Engineer: The target is a bacterial YbjN domain-containing protein, and the binder is a nanobody.

Target sequence: MVNREDVVNFLHRMDLEFEEVAEGMWTAYPDEQDGGAPLVINHAPPLLVFRLKVLDVPQDQQKCSDLYRALLRANATELVHAAYGLEEDDVILTESLELENLDFNEFQATVDSFQMALATHLDSLAGYRDC

Starting nanobody: QVQLQESGGGLVQAGGSLRLSCAASERLFSIYLIGWYRQAPGKEREFVATINRGGKTYYADSVKGRFTISRDNAKNTVYLQMNSLKPEDTAVYYCAALVLRGGSGRQYWGQGTQVTVSS

In silico complex, binder last:
Amino acid sequence: MVNREDVVNFLHRMDLEFEEVAEGMWTAYPDEQDGGAPLVINHAPPLLVFRLKVLDVPQDQQKCSDLYRALLRANATELVHAAYGLEEDDVILTESLELENLDFNEFQATVDSFQMALATHLDSLAGYRDC
Amino acid sequence: QVQLQESGGGLVQAGGSLRLSCAASERLFSIYLIGWYRQAPGKEREFVATINRGGKTYYADSVKGRFTISRDNAKNTVYLQMNSLKPEDTAVYYCAALVLRGGSGRQYWGQGTQVTVSS
């Protein structure tokens, strides 16, 4: 089972800027030097949990309805790993990997999927933010 | 913050059964992952069984088929039914919860309950 030291090694091999902000919890900034929300990673056996806040849920009900449809379509047709979800007033991107037999390739593919989702979706999702 | 209280530990003969309980101070639906870990003297803490918010269960290979995790959302309580106990199951059993909120994640631990399996 992948332990905390193995996760730190994976982060170094990705050449990511990261910080362990609590025991078994890291923030990382893949390909972003400024401004973006961190990728948060939790080591909670038997899982390695990844999440990233994408935007605030808008206050306008019609914008919410349109946004939720767009997110569900993206989950079904565009994401290979990870899925959009709601957590209180946040739209998040999330994935959980099982630590048993987790290797670097699966770790890397997951981080790459977060990067791709943000690169593909941020402009299209910007129209749903409140001004 | 989340408080976790374990109960149900004790001394039991090999082949016996125990049921552990973990009462949470928050609704189980707001907890991403909750379950049981154990630590025997001189060993590192190890994963035993967990249940996620959606109800999916996970077990360590050493306990599969003998232990069953379950929950009662109305009572905010998680249970570990331990059957066919072996001396190797002797440990302090901890309840732990992973809570994800607002871009943050915190892991909370109970105080532990001793399980001793005599031969």

How does this design sit?

Analyst: All the structures and outcomes here are computed, not measured. Numbering runs sequentially along each chain, without an antibody scheme.

The nanobody covers the target's P45–P46 loop and neighbouring strands. Its framework residues Y37 and F47 lie against target P45, with Y37 hydrogen-bonding to the backbone. In CDR1, Y32 touches target V49 and hydrogen-bonds to target S96, while L33 meets target L47. In CDR2, T50 rests on target P46, Y58 spans target P46, L47 and E98, and K56 forms a salt bridge with that glutamate. CDR3 sets L98 against target N42, A44 and V49, and L100 against target R51.

Engineer: What do L100H and R101A in CDR3 do?

Analyst: The pair ranks far worse than the start. Binder L100 originally leans on target R51, and R101 grazes target R51, E87 and E88. The variant has no reliable pose, so its contacts are unknown. Losing the nonpolar leucine may matter, but this trial cannot separate the mutations.

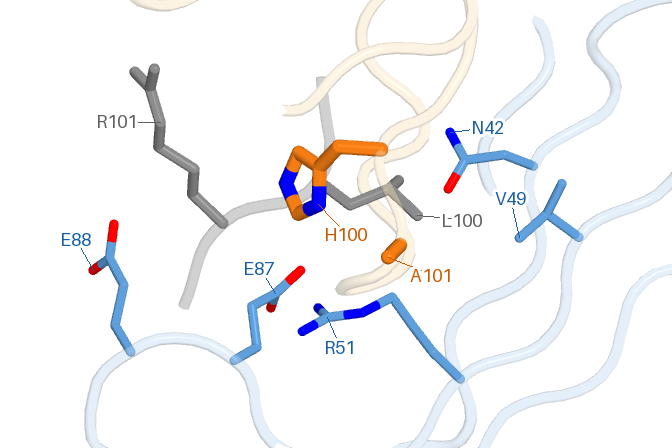
L100H and R101A are overlaid on the earlier pose near target R51, E87 and E88, with old side chains gray, new ones orange and target residues blue. Here and below, any dashes link polar atoms that lie close in one sampled model; the text counts only contacts that most of the models share.

Engineer: And L100K alone?

Analyst: It is expected to reduce affinity sharply, and again no dependable pose emerges. Lysine would put a positive charge beside target R51, so repulsion is a plausible cause.

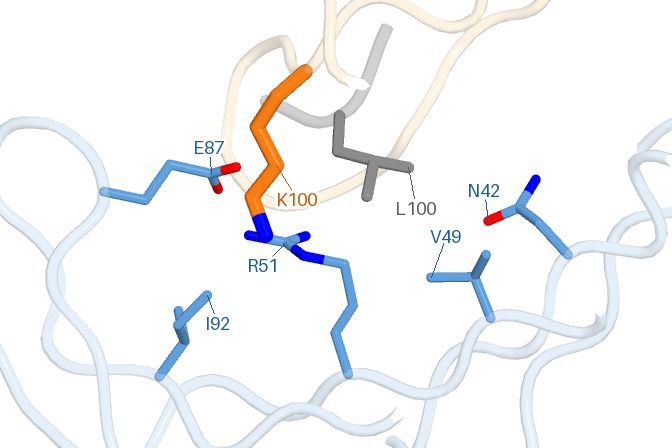
L100K is overlaid on the earlier pose near target V49, R51 and E87.

Engineer: How about Y32M in CDR1 with G103Q in CDR3?

Analyst: That ranks worse than the start. Methionine keeps the contact with target V49 but lacks tyrosine's hydroxyl, and the hydrogen bond to target S96 goes. Glutamine reaches target A37, P38 and K53, and binder G102 gains a backbone hydrogen bond to target D90. These mixed changes don't reveal which mutation costs more.

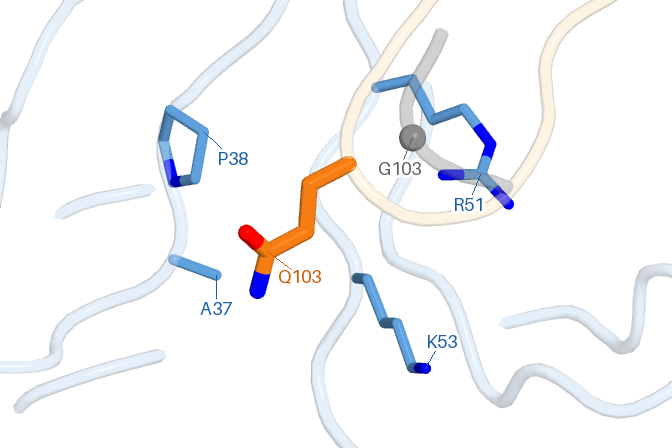
G103Q is shown with target A37, P38, R51 and K53.

Engineer: What happens with T57I in CDR2?

Analyst: It ranks better and becomes the running best. Neither threonine nor isoleucine steadily touches the target, though binder L33 gains a contact with target A44. The effect may be indirect, and the contacts don't settle it.

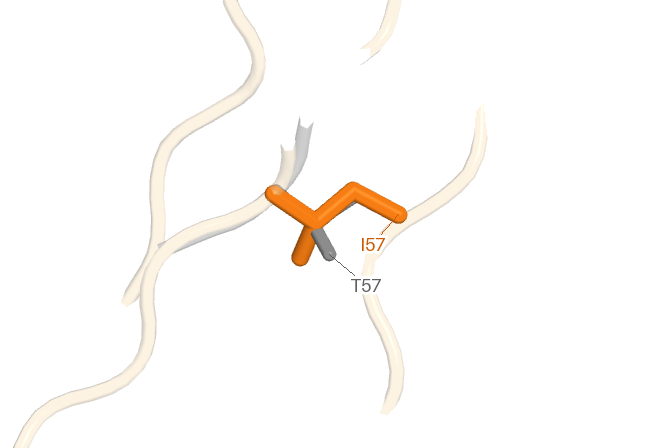
T57I is shown with no target residue close enough to draw.

Engineer: With I57 carried forward, what does G103Y do?

Analyst: It underperforms the running best by a wide margin in silico. The glycine only brushes target V40, R51 and D90, and the tyrosine variant cannot be placed reliably. In this sequence, CDR3 may struggle to accommodate the ring.

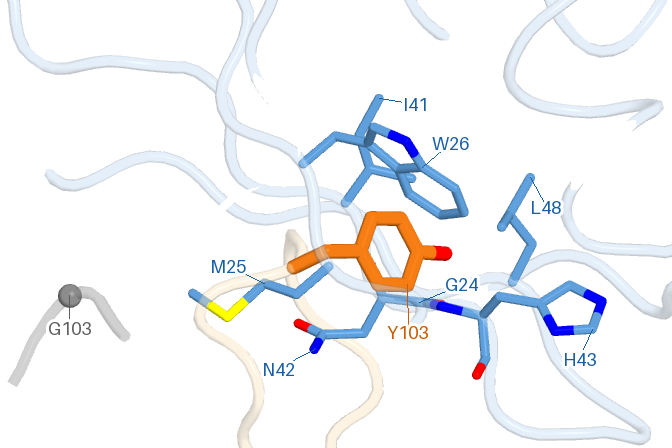
G103Y is overlaid on the earlier pose near target M25, W26 and N42.

Engineer: And L33F in CDR1 together with G103Q?

Analyst: They are far inferior by the score. Binder L33 sits against target A44 and L47 beforehand, and no trustworthy pose remains afterward. Phenylalanine might crowd that spot, though the glutamine could contribute too.

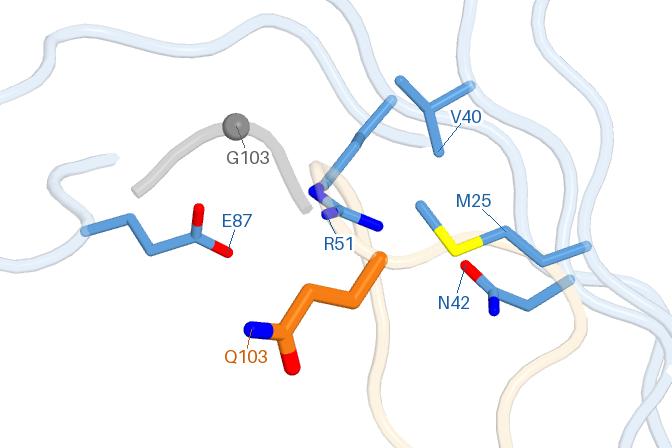
G103Q is overlaid on the earlier pose near target M25, V40 and R51.

Engineer: What about S30N in CDR1 and R106Y in CDR3?

Analyst: Together they are predicted to destabilize the complex greatly. Neither position has a steady target contact before or after, yet the nanobody shifts. Binder Y32, L33 and Y37 lose their packing against target V49, A44 and P45, respectively. Binder E44 gains a salt bridge to target R4 but also approaches the like-charged target E23. The contacts don't explain what triggers the shift.

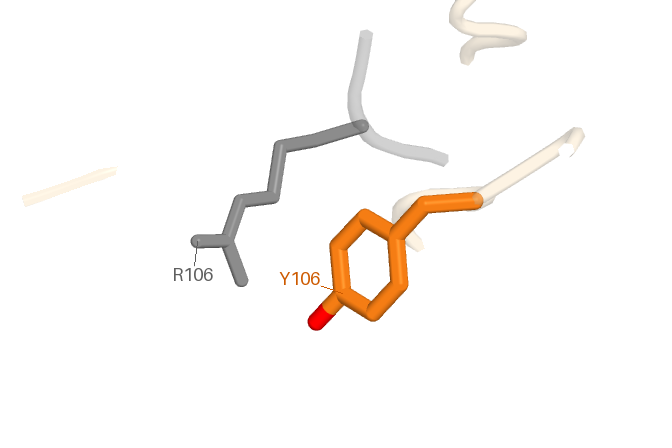
R106Y is shown with the old binder overlaid on the new pose and no target residue close enough to draw.

Engineer: How do L98F and L100F fare in CDR3?

Analyst: They rank about level with the running best, which stays. Binder F98 adds target A44 to the leucine's contacts, and F100 covers target V49 as well as R51. However, binder L33 leaves target A44, and binder R101 loses a salt bridge to target E88. The gains and losses may cancel.

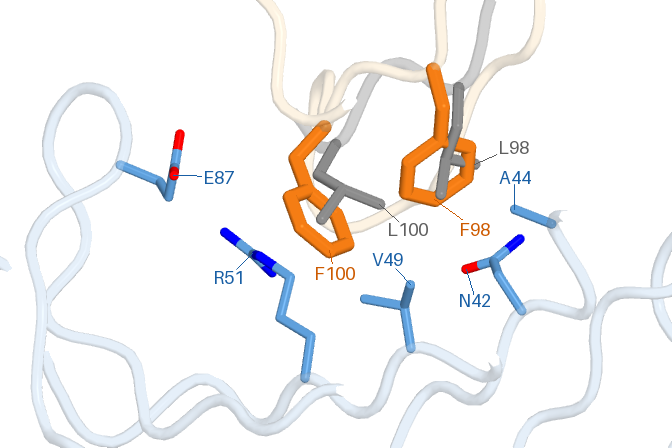
L98F and L100F are shown with target N42, A44, V49 and R51.

Engineer: What does Q107F, late in CDR3, do?

Analyst: It ranks far worse. Glutamine skims target H43 and A44, whereas phenylalanine presses on that alanine. Meanwhile binder L33 loses target A44, and binder L98 loses target N42 and V49. The rigid ring seems to make its contact at its neighbours' expense.

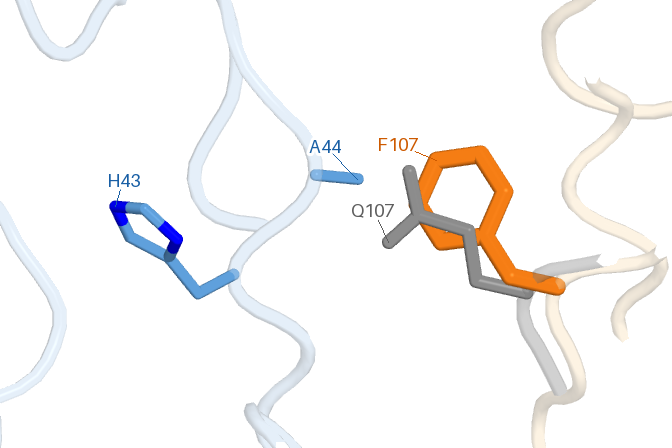
Q107F is shown with target H43 and A44.

Engineer: And T50D in CDR2, combined with R101S and R106Y?

Analyst: That set is expected to reduce affinity substantially, and its pose is uncertain. Aspartate puts a charge where threonine rests on target P46, and serine cannot keep the arginine's salt bridge to target E88. Either could hurt, as could R106Y, which also appears in the earlier shifted variant.

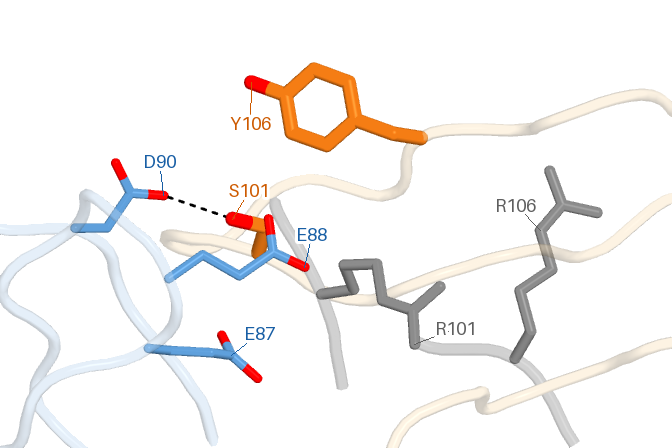
R101S and R106Y are shown with target E87, E88 and D90.

Engineer: What comes of N52L in CDR2 with L100F and Q107M?

Analyst: This trial outperforms the running best in silico, so all three mutations are carried forward. Binder N52 has no steady partner, but leucine there meets target L47, a natural hydrophobic match. Binder F100 extends from target R51 to V49 and E87, and aromatic faces generally pair well with arginine. Binder M107 settles on target A44, perhaps fitting more easily than phenylalanine because it bends. Binder L33 loses target A44, and the salt bridge from binder K56 to target E98 goes. No single mutation can take the credit.

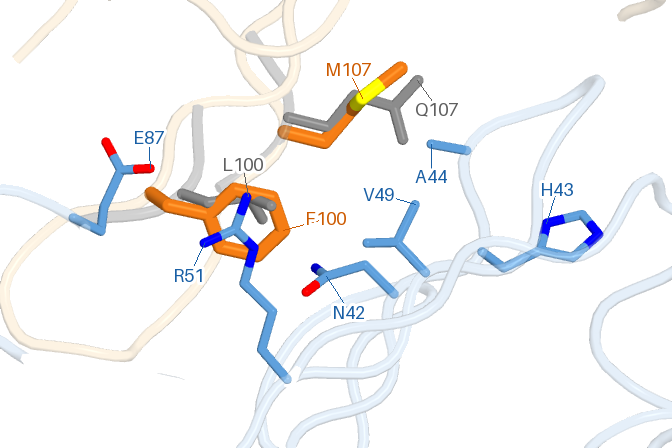
L100F and Q107M are shown with target A44, V49, R51 and E87.

Engineer: On that design, what does L98F alone do?

Analyst: It is inferior by the score. The ring touches target N42, A44 and V49 just as leucine does, while binder Y32 loses target V49. Binder K56 regains its salt bridge, but binder D61 nears the like-charged target E100. The added bulk may disturb nearby packing without reaching anything new.

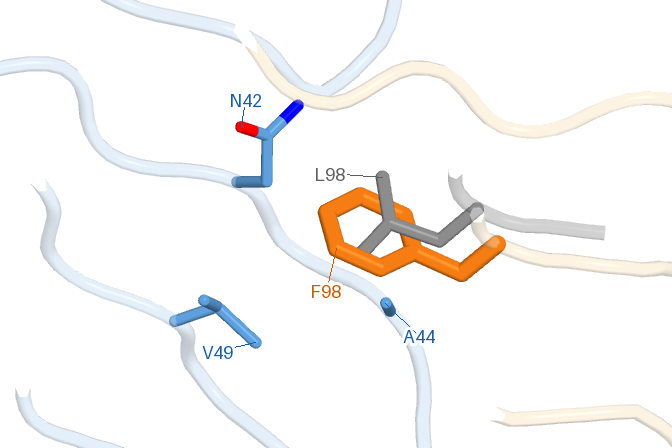
L98F is shown with target N42, A44 and V49.

Engineer: How about L33F with Y58D in CDR2?

Analyst: They are predicted to destabilize the complex severely, leaving no credible pose. Aspartate removes a ring spanning target P46, L47 and E98, and could repel that glutamate. L33F alters another contact with target L47 and has now appeared in two very poor variants, but never alone.

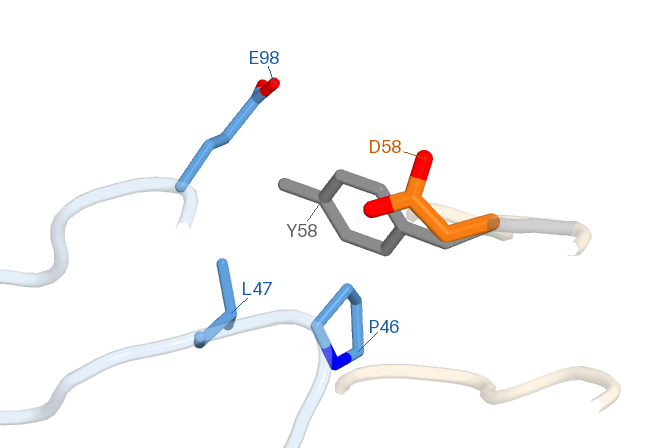
Y58D is overlaid on the earlier pose near target P46, L47 and E98.

Engineer: What does Y32F do?

Analyst: The ranking is essentially unchanged, and the mutation is not kept. Phenylalanine holds the contact with target V49 while giving up the hydrogen bond to target S96. That suggests the hydroxyl is dispensable, at least while the ring remains.

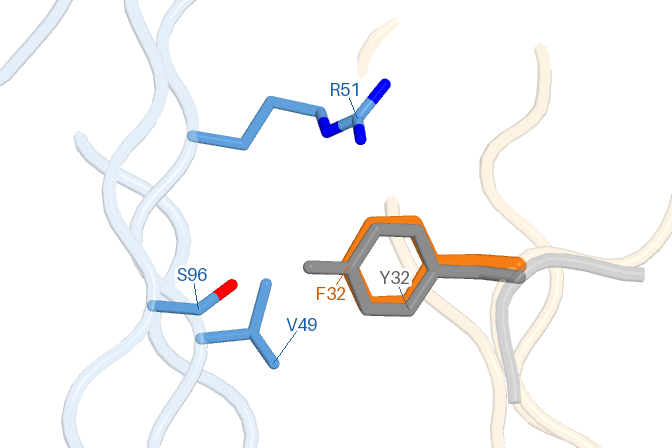
Y32F is shown with target V49, R51 and S96.

Engineer: And S104T in CDR3?

Analyst: It is comparable by the score, so serine stays. Serine grazes target M25, and threonine grazes target M25 and V40. Such light contact probably gives the extra methyl group little to do.

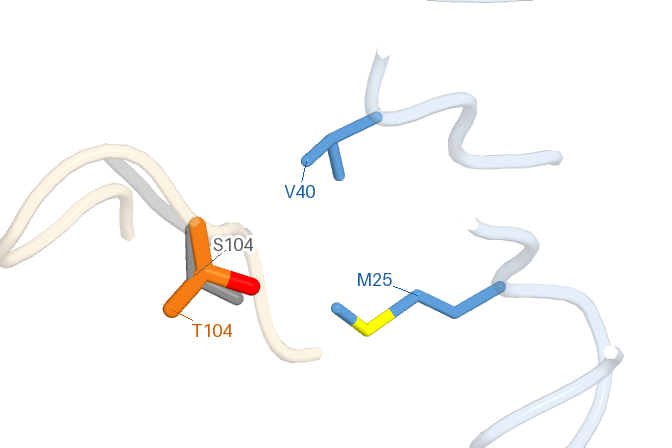
S104T is shown with target M25 and V40.

Engineer: What about L98F, F100L and G103L together?

Analyst: They roughly tie with the running best in silico and are not adopted. Binder L103 lies against target V40, R51, L52 and K53, far more than glycine reaches. But leucine at binder position 100 gives up target V49 and E87, and F98 finds no new partner. The added packing may offset costs from the other two mutations.

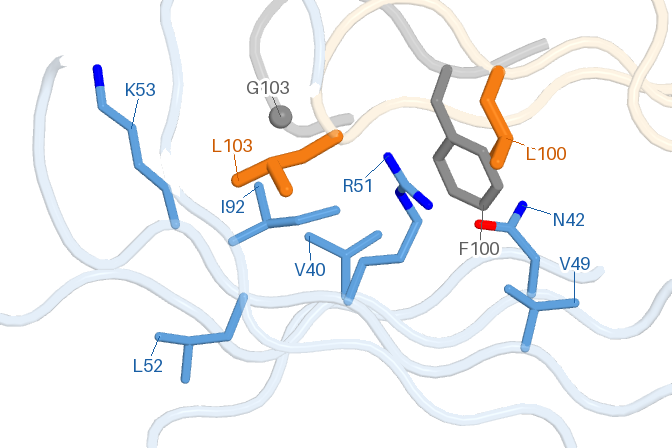
G103L and F100L are shown with target V40, V49, R51 and K53.

Engineer: How does Y32F fare with G103Y?

Analyst: The pair is expected to enhance affinity and becomes the running best. Binder F32 keeps target V49, again without the hydrogen bond. Where glycine only brushes target V40 and D90, tyrosine lies against target A37, P38 and K53, whose nonpolar portions can support a ring. Binder G102 gains a backbone hydrogen bond to target R51, while binder T50 leaves target P46.

Since Y32F alone is neutral, the gain probably comes from G103Y or the pairing. Yet G103Y ranks far worse in its earlier trial, without Y32F, N52L, L100F and Q107M, so its value appears to depend on the surrounding sequence.

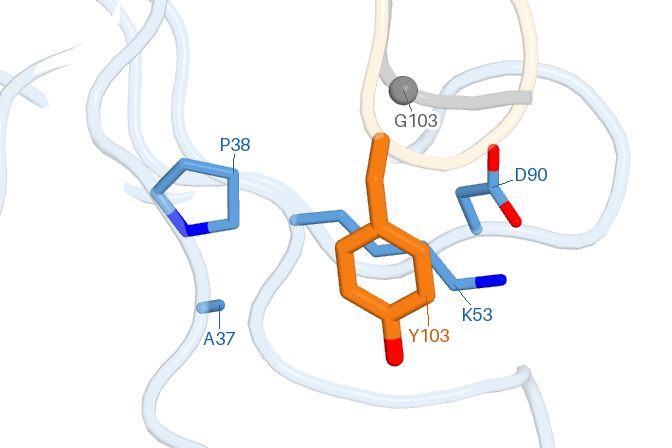
G103Y is shown with target A37, P38, K53 and D90.

Engineer: And Y103W from there?

Analyst: It ranks worse, so tyrosine stays. Tryptophan keeps target P38 and K53 but loses target A37, and binder G102 no longer hydrogen-bonds to target R51. The larger ring may nudge the loop out of position.

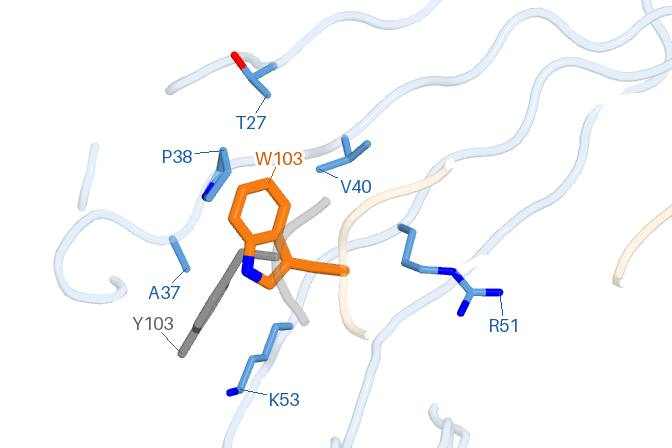
Y103W is shown with target A37, P38, R51 and K53.

Engineer: Which design is best overall?

Analyst: The one carrying Y32F, N52L, T57I, L100F, G103Y and Q107M. It ranks far better than the start, and its interface is predicted with confidence.

Final nanobody: QVQLQESGGGLVQAGGSLRLSCAASERLFSIFLIGWYRQAPGKEREFVATILRGGKIYYADSVKGRFTISRDNAKNTVYLQMNSLKPEDTAVYYCAALVFRGYSGRMYWGQGTQVTVSS

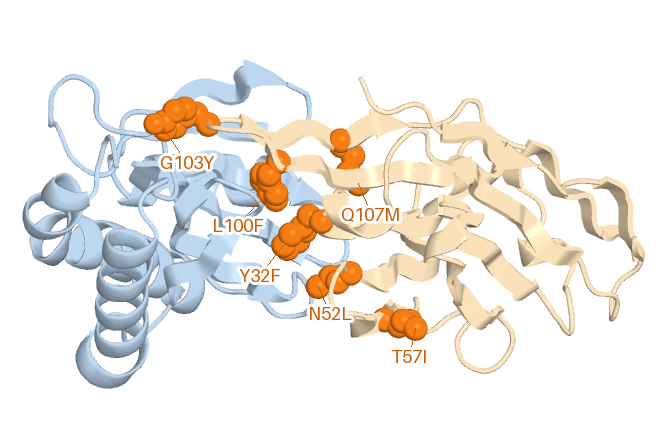
The whole final complex is shown with the target pale blue, the binder pale orange and side chains that differ from the start as orange spheres.

Engineer: What does this target want from a binder?

Analyst: The predictions favor broad, mostly nonpolar coverage. Binder aromatics Y37, F47 and Y58 cover the target's P45–P46 loop, and binder L52 meets target L47. Binder F32, L98 and F100 gather around target V49, with F100 also against target R51. Flexible M107 suits target A44, and in this setting Y103 extends to target A37, P38 and K53 while G102 hydrogen-bonds to target R51. Isoleucine is favored at binder position 57 despite having no steady contact. Binder R27 and R53 form salt bridges with target E88 and E87, though no trial tests them.

The predictions disfavor lysine at binder position 100, phenylalanine at 107 and tryptophan at 103, and phenylalanine at 98 brings no benefit. Aspartate at binder position 50 or 58, L33F and R106Y are suspect, but appear only in combinations. Added bulk tends to be favored where it reaches new target surface while preserving the packing around target P45 and V49.